Interviewer: The target is a type II toxin-antitoxin system RelE/ParE family toxin from Lautropia mirabilis.

Target sequence: MKRKTLKVVYSQAAVESISDIVSYCRREFGVSVGRRVRAEFDAVRLLLAQFHYLCPTIERGSVYRKFITAGKNTIVYRFDPIGTEDRILIVAVFSAGTNIDYSDIID

Starting nanobody sequence: QVQLVESGGGLVQPGGSLRLSCAASGITFSLSFLGWYRQAPGKQRELVARSNPGGSTYYADSVKGRFTISRDNDKSTVYLQMNSLKPEDTAVYYCNIISVDALLGRVTNSWGQGTQVTVSS

Predicted complex (target, then binder):
Amino acid sequence: MKRKTLKVVYSQAAVESISDIVSYCRREFGVSVGRRVRAEFDAVRLLLAQFHYLCPTIERGSVYRKFITAGKNTIVYRFDPIGTEDRILIVAVFSAGTNIDYSDIID
Amino acid sequence: QVQLVESGGGLVQPGGSLRLSCAASGITFSLSFLGWYRQAPGKQRELVARSNPGGSTYYADSVKGRFTISRDNDKSTVYLQMNSLKPEDTAVYYCNIISVDALLGRVTNSWGQGTQVTVSS
């Protein structure tokens, strides 16, 4: 049987972070770079919908996993089991160069 | 469509080395999950090594310290350097690439044809 494609949901913080990163890249490096960065986030959503389990956990035993983009942005997410409507929750996105403290991740 | 070209298998003595290559086209390699699997006769296919987006790697315990996965995003090629080969490493090795076609909005999961590695004394 084919692997199920899961719904991907974003926290408010993740939505704002993605918007800020794309806008910054567009302003500082041009429209084509901003477009490429948005396309990267879109591609990650597609990958995580089906292959979420391949990314490493942020630490041993954690329910949170991370995906690092080509632009070195970090997407933190988890599998979120809700009965028959299991989903992937993207909880945070950190821009390149951020000193990430994963202890700050709260459900 | 993703196309995979595998090379580097063969017959080698115990303690020897081989380097497997898998070249791909038609994908964004830096966002791809790249893996090497192997299957010995009568056994299930097993993950040997994976290179994740962002650079993290995974190795099966049986190959840690002896095998190294690497990627060259400019050449769209994934490698498996296999050192200190043992008879137990004898298997068909398969390249696996999981990627996204952003134009079509879909994920692809592509496998190579397999290349035989034989370690015998």

Designer: All structures and effects on binding here come from computation, not measurement.

Interviewer: Numbering each chain sequentially, the first step is p.Asn109Tyr in the nanobody's CDR3. What happens?

Designer: The modelled interface is essentially unchanged. Asparagine rests against the target's Phe51; tyrosine does too, and also packs against and hydrogen-bonds to the target's Arg3. The added contact brings no clear benefit, so the starting design remains the running best.

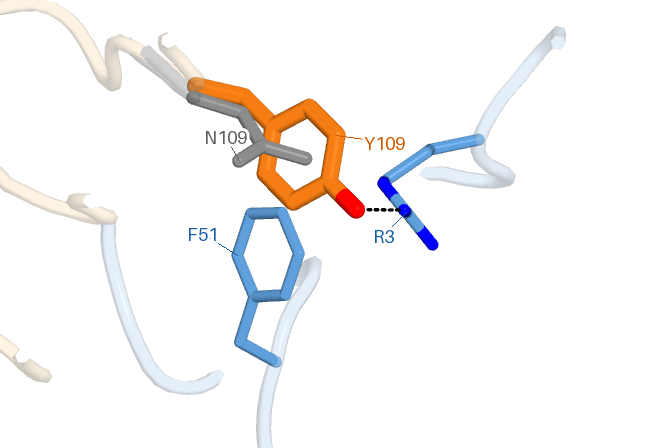
Replacement p.Asn109Tyr beside Arg3 and Phe51, with the old side chain gray, the new one orange and target residues blue. The close-ups each come from a single predicted structure, whose polar contacts are dashed; the text counts only contacts that most of the models share.

Interviewer: What about p.Phe33Tyr in CDR1?

Designer: The modelled interface deteriorates sharply. Phenylalanine sits against the target's Leu54, Cys55 and Phe67, while the tyrosine variant cannot be placed reliably. That nonpolar patch may have neither room nor a partner for the added hydroxyl.

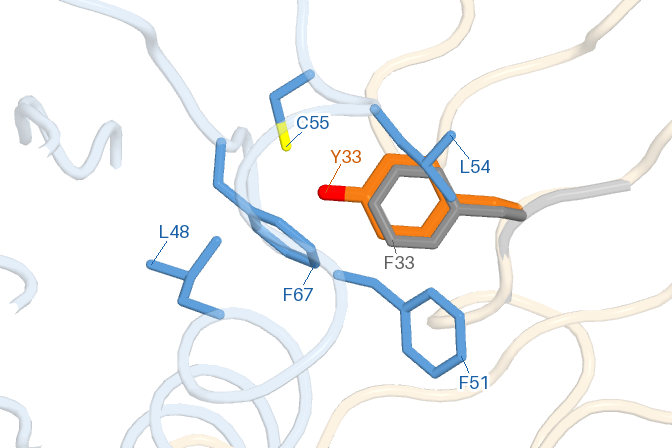
Replacement p.Phe33Tyr, overlaid on the earlier pose, with target Leu48, Phe51, Leu54, Cys55 and Phe67.

Interviewer: And p.Gly105Asp in CDR3?

Designer: It improves the modelled interface and becomes the running best. Glycine and aspartate both only graze the target's Leu46, so the contacts do not explain the gain.

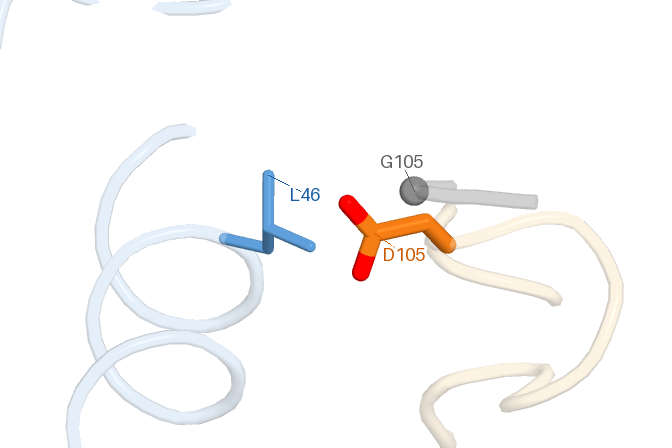
Replacement p.Gly105Asp with target Leu46.

Interviewer: With Asp105 in place, how does p.Val107Met fare in the same loop?

Designer: The modelled interface deteriorates. Valine lies against Leu46, Leu47 and Phe51 on a target helix, and methionine loses Leu46. Both side chains are hydrophobic, so the compact, branched shape probably matters. Valine stays.

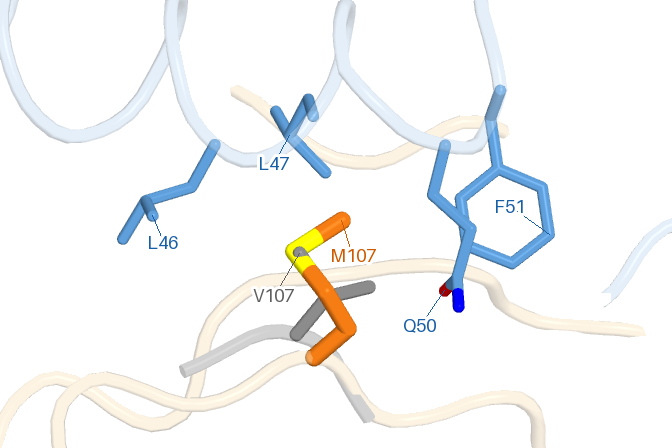
Replacement p.Val107Met with target Leu46, Leu47, Gln50 and Phe51.

Interviewer: What does p.Leu31Thr do in CDR1?

Designer: It causes a large deterioration in the modelled interface. Leucine reaches the target's Glu40, Phe67 and Thr69, bridging a helix and a strand, whereas threonine holds no consistent contact. It is probably too short and polar to fill that space.

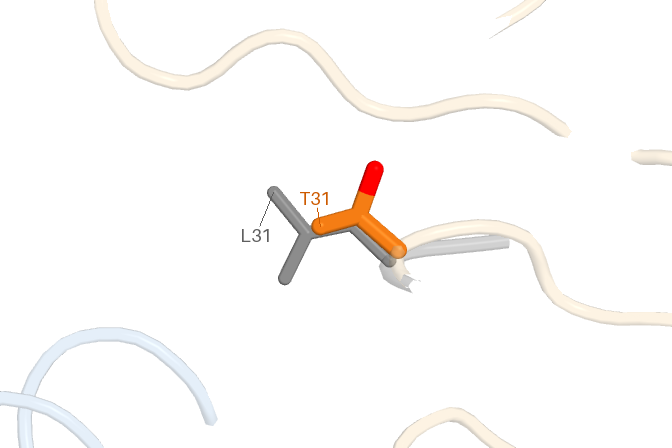
Replacement p.Leu31Thr, with the old binder overlaid on the new pose and no target residue near enough to draw.

Interviewer: And p.Leu31Met at the same position?

Designer: The modelled interface improves. Methionine keeps the target's Glu40, Phe67 and Thr69 and extends to Ala70. Together with the threonine result, this suggests that the site rewards a long nonpolar side chain. Met31 joins Asp105 in the running best.

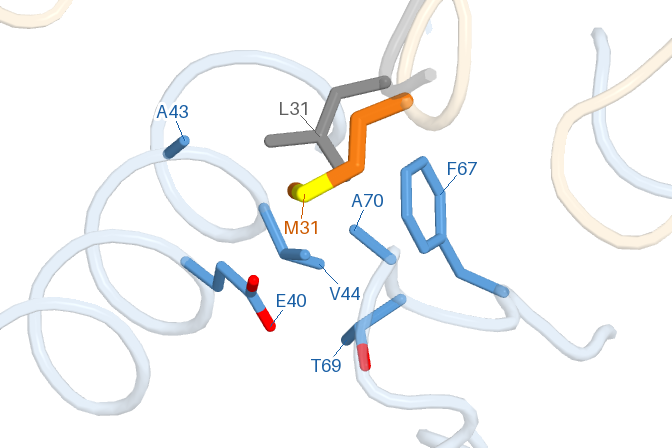
Replacement p.Leu31Met with target Glu40, Ala43, Val44, Phe67, Thr69 and Ala70.

Interviewer: How does p.Phe33Tyr behave on this new background?

Designer: Again the modelled interface deteriorates severely. Phenylalanine's packing on the target's Leu54, Cys55 and Phe67 gives way to an uncertain binding arrangement. Having methionine nearby does not seem to make the hydroxyl any easier to accommodate.

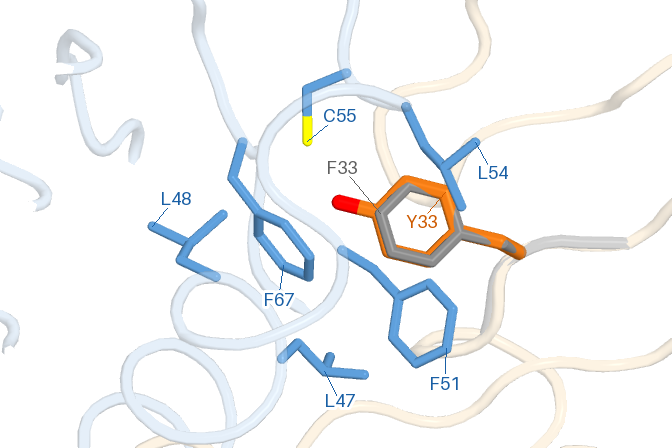
Replacement p.Phe33Tyr, overlaid on the earlier pose, with target Leu47, Leu48, Phe51, Leu54, Cys55 and Phe67.

Interviewer: What comes of p.Asn52Val in CDR2?

Designer: An improvement in the modelled interface, so Val52 is carried forward with Met31 and Asp105. Asparagine packs against the target's Pro56, while valine only brushes Pro56 and Leu54. Removing a polar amide beside this nonpolar surface may help, but the contacts alone do not account for the result.

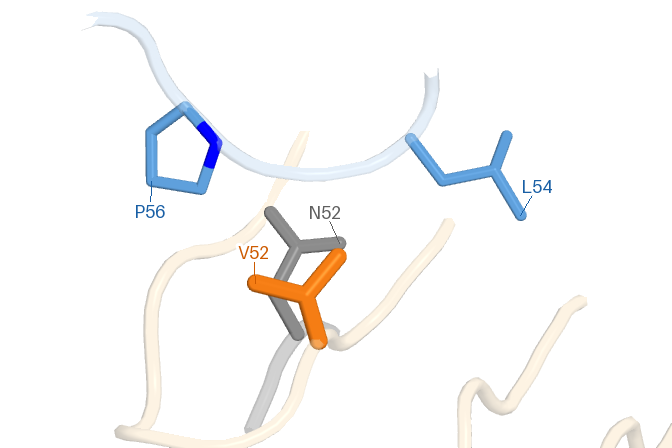
Replacement p.Asn52Val with target Leu54 and Pro56.

Interviewer: Back in CDR3, what about p.Val107His?

Designer: The modelled interface deteriorates greatly. Histidine keeps the target's Phe51 and packs against and hydrogen-bonds to Gln50, but gives up Leu46 and Leu47. The hydrogen bond apparently cannot repay the lost hydrophobic packing. Methionine also lost Leu46, which points to that contact as worth preserving.

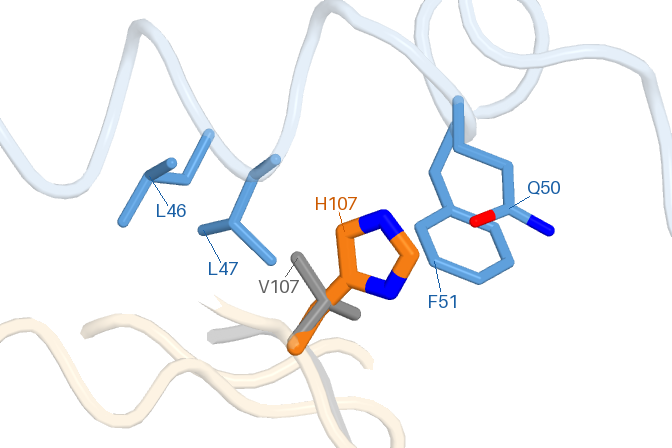
Replacement p.Val107His with target Leu46, Leu47, Gln50 and Phe51.

Interviewer: How does the step p.Pro53Met in CDR2 turn out?

Designer: There is a steep deterioration in the modelled interface. Proline rests on the target's Phe67; methionine meets Ile68 instead, and the binder's Phe33 picks up the target's Phe51. Proline's rigid ring may both fit the aromatic side chain and hold the loop in shape, which flexible methionine would do less well.

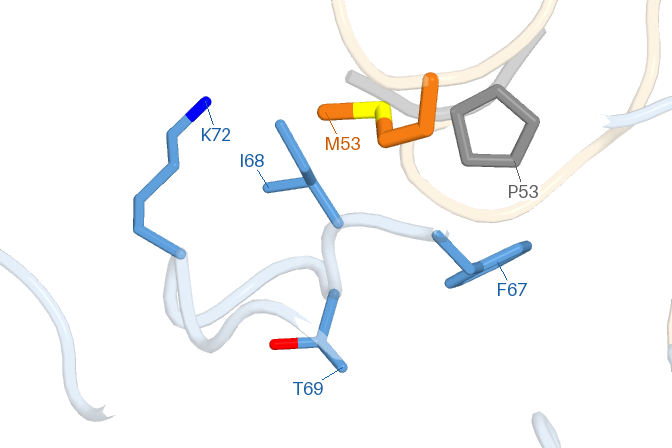
Replacement p.Pro53Met with target Phe67, Ile68, Thr69 and Lys72.

Interviewer: And p.Tyr58Trp, also in CDR2?

Designer: The modelled interface holds about level. Tyrosine leans on the target's Pro56, while tryptophan finds no lasting contact, and the binder's Val107 gains the target's Gln50. Either the Pro56 contact matters little or its loss is offset. The running best keeps tyrosine.

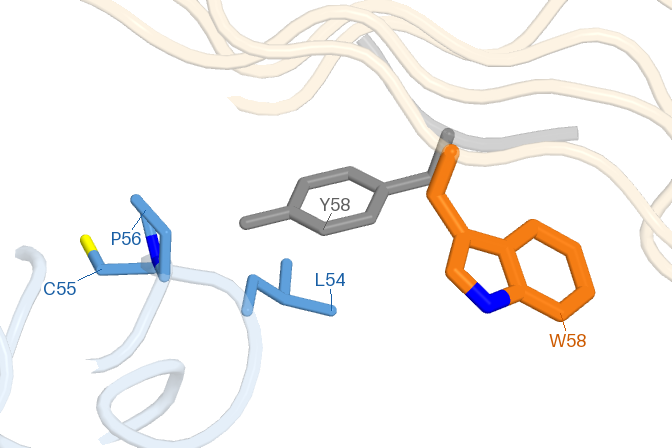
Replacement p.Tyr58Trp with target Leu54, Cys55 and Pro56.

Interviewer: What follows from p.Arg50Phe in that loop?

Designer: The modelled interface deteriorates markedly. Arginine and phenylalanine both pack against the target's Leu54, so the contacts leave this unexplained. A hydrophobic neighbor evidently does not guarantee that an aromatic replacement will help.

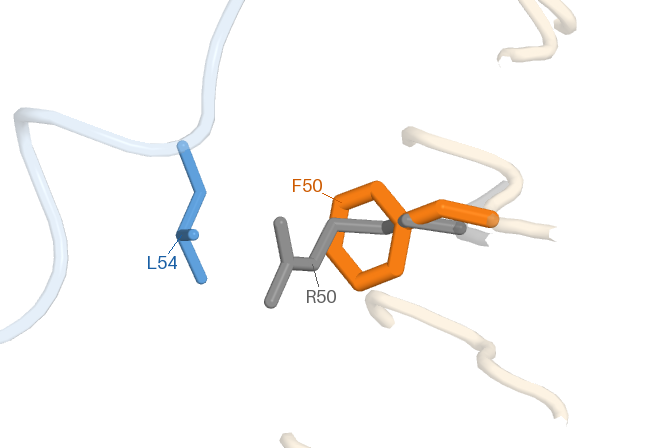
Replacement p.Arg50Phe with target Leu54.

Interviewer: What about p.Gly54Tyr in the binder's CDR2?

Designer: The modelled interface deteriorates. Glycine makes only light contact with the target's Ile68, although their backbones are hydrogen-bonded in the starting design. Tyrosine spreads over the target's Ile68, Thr69, Ala70 and Lys72, yet fares worse. Perhaps the loop needs glycine's backbone freedom or small size beside this strand.

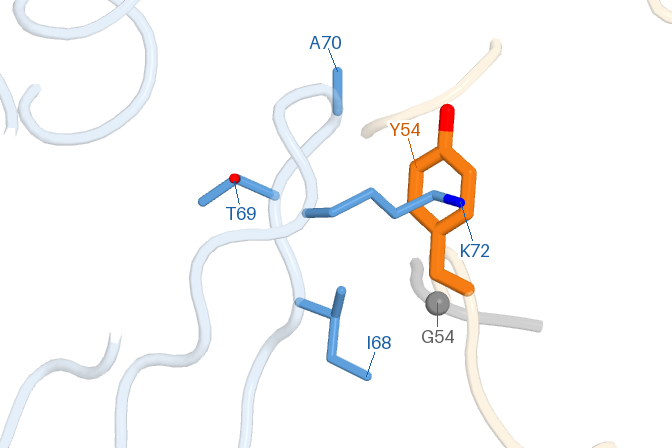
Replacement p.Gly54Tyr with target Ile68, Thr69, Ala70 and Lys72.

Interviewer: Returning to CDR1, what does p.Phe33Trp give?

Designer: A deterioration in the modelled interface, though milder than with tyrosine. In the running best, phenylalanine touches the target's Leu47, Leu54, Cys55 and Phe67. Tryptophan keeps these, adds Phe51 and hydrogen-bonds to the backbone of Leu54. The extra contacts do not pay off, possibly because the larger ring strains a snug fit.

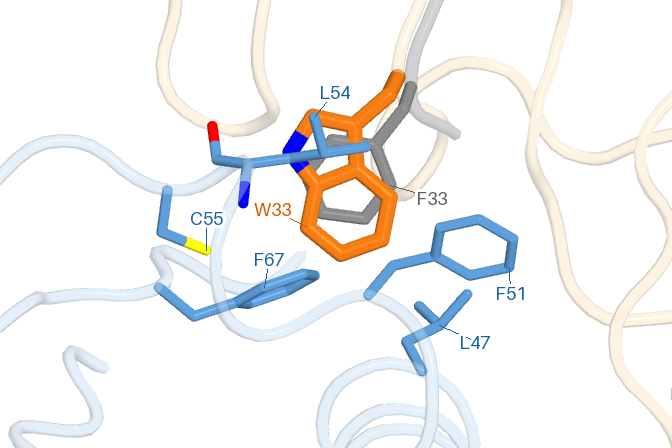
Replacement p.Phe33Trp with target Leu47, Phe51, Leu54, Cys55 and Phe67.

Interviewer: How about p.Asn109Ser in CDR3?

Designer: It makes no real difference to the modelled interface. Asparagine now only skims the target's Phe51, and serine has no persistent contact. With both a larger and a smaller residue tolerated, this position looks peripheral. Asparagine is retained.

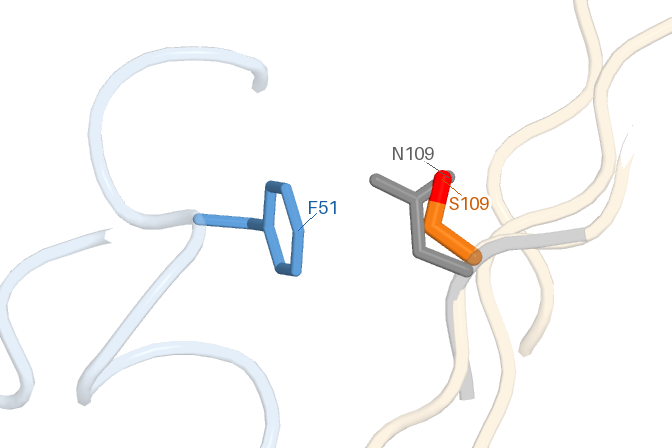
Replacement p.Asn109Ser with target Phe51.

Interviewer: And p.Ile98Trp in the same loop?

Designer: The modelled interface deteriorates drastically. Isoleucine packs against the target's Phe51, but with tryptophan no dependable arrangement of the complex emerges. The bulky ring system probably cannot fit where isoleucine does.

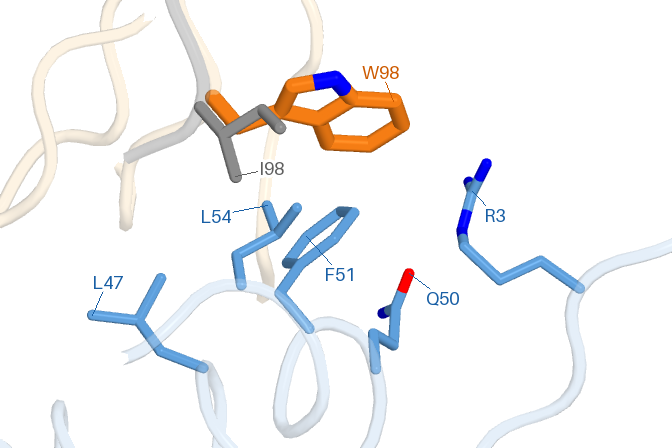
Replacement p.Ile98Trp with target Arg3, Leu47, Gln50, Phe51 and Leu54.

Interviewer: What is the effect of p.Phe33Ser in CDR1?

Designer: Here the modelled interface deteriorates heavily. Phenylalanine covers the target's Leu47, Leu54, Cys55 and Phe67, and with serine the binder's placement becomes uncertain. Smaller, larger and hydroxyl-bearing replacements all do worse, suggesting a site closely matched to a plain phenyl ring.

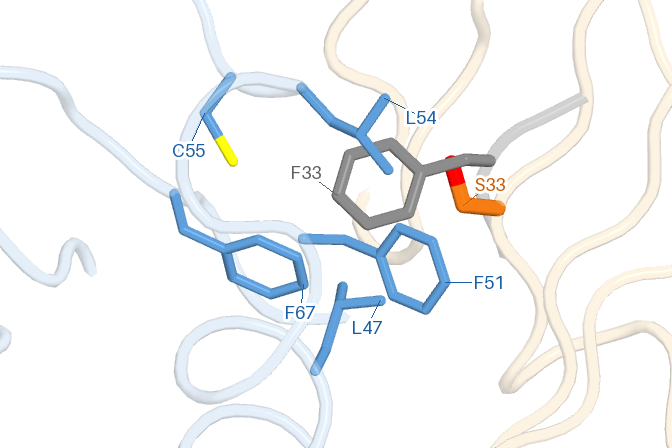
Replacement p.Phe33Ser with target Leu47, Phe51, Leu54, Cys55 and Phe67.

Interviewer: And p.Pro53Arg in CDR2?

Designer: The modelled interface deteriorates by a wide margin. Arginine trades proline's contact with the target's Phe67 for Ile68, Thr69 and Ala70, bringing its positive charge near the target's Lys72. Elsewhere, the binder's Met31 shifts from Thr69 and Ala70 to Val44, its Phe33 gains Phe51, and its Ser56 meets the target's Pro56. Repulsion may contribute, but uncharged methionine also does badly, so losing proline and its fit against Phe67 is the likelier shared cause.

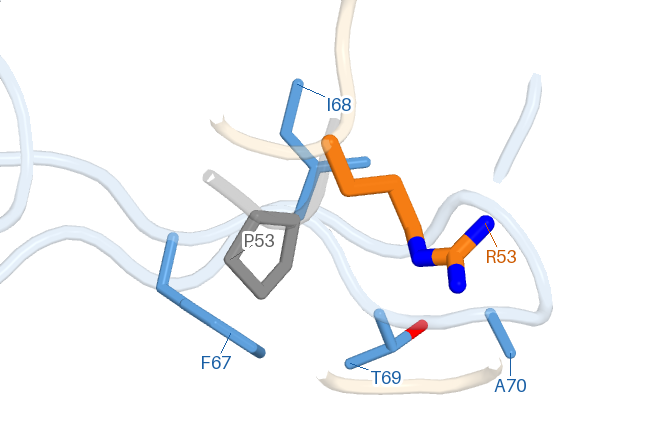
Replacement p.Pro53Arg with target Phe67, Ile68, Thr69 and Ala70.

Interviewer: Which design is best overall?

Designer: The one carrying p.Leu31Met, p.Asn52Val and p.Gly105Asp. Its modelled interface is confidently predicted and greatly improved over the start.

Its sequence is: QVQLVESGGGLVQPGGSLRLSCAASGITFSMSFLGWYRQAPGKQRELVARSVPGGSTYYADSVKGRFTISRDNDKSTVYLQMNSLKPEDTAVYYCNIISVDALLDRVTNSWGQGTQVTVSS

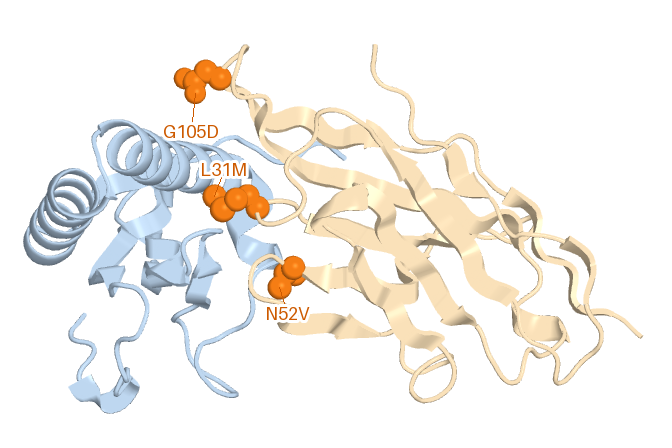
The whole final complex, with the target pale blue, the binder pale orange and side chains that differ from the start as orange spheres.

Interviewer: So what does this target want from a binder?

Designer: The predictions favor closely fitted, mostly nonpolar packing. In CDR1, that means a long hydrophobic side chain at position 31, with methionine reaching the target's Glu40, Phe67, Thr69 and Ala70, and phenylalanine at 33 against Leu47, Leu54, Cys55 and Phe67. In CDR3, branched aliphatic residues cover the target's helix: Ile98 on Phe51, Val107 on Leu46, Leu47 and Phe51, and Val100, which was not varied, on Ala43, Leu46 and Leu47.

In CDR2, they favor Pro53 against the target's Phe67 and a small Gly54 beside it. The binder's Arg50, Val52 and Asp105 are also preferred, for reasons the contacts leave open, while positions 58 and 109 tolerate the replacements tried.

They disfavor short polar residues at 31 or 33, extra bulk at 33, 54 or 98, long flexible side chains at 53, and anything at 107 that abandons the target's Leu46. Added contacts, even hydrogen bonds, are not predicted to help when they disturb that fit.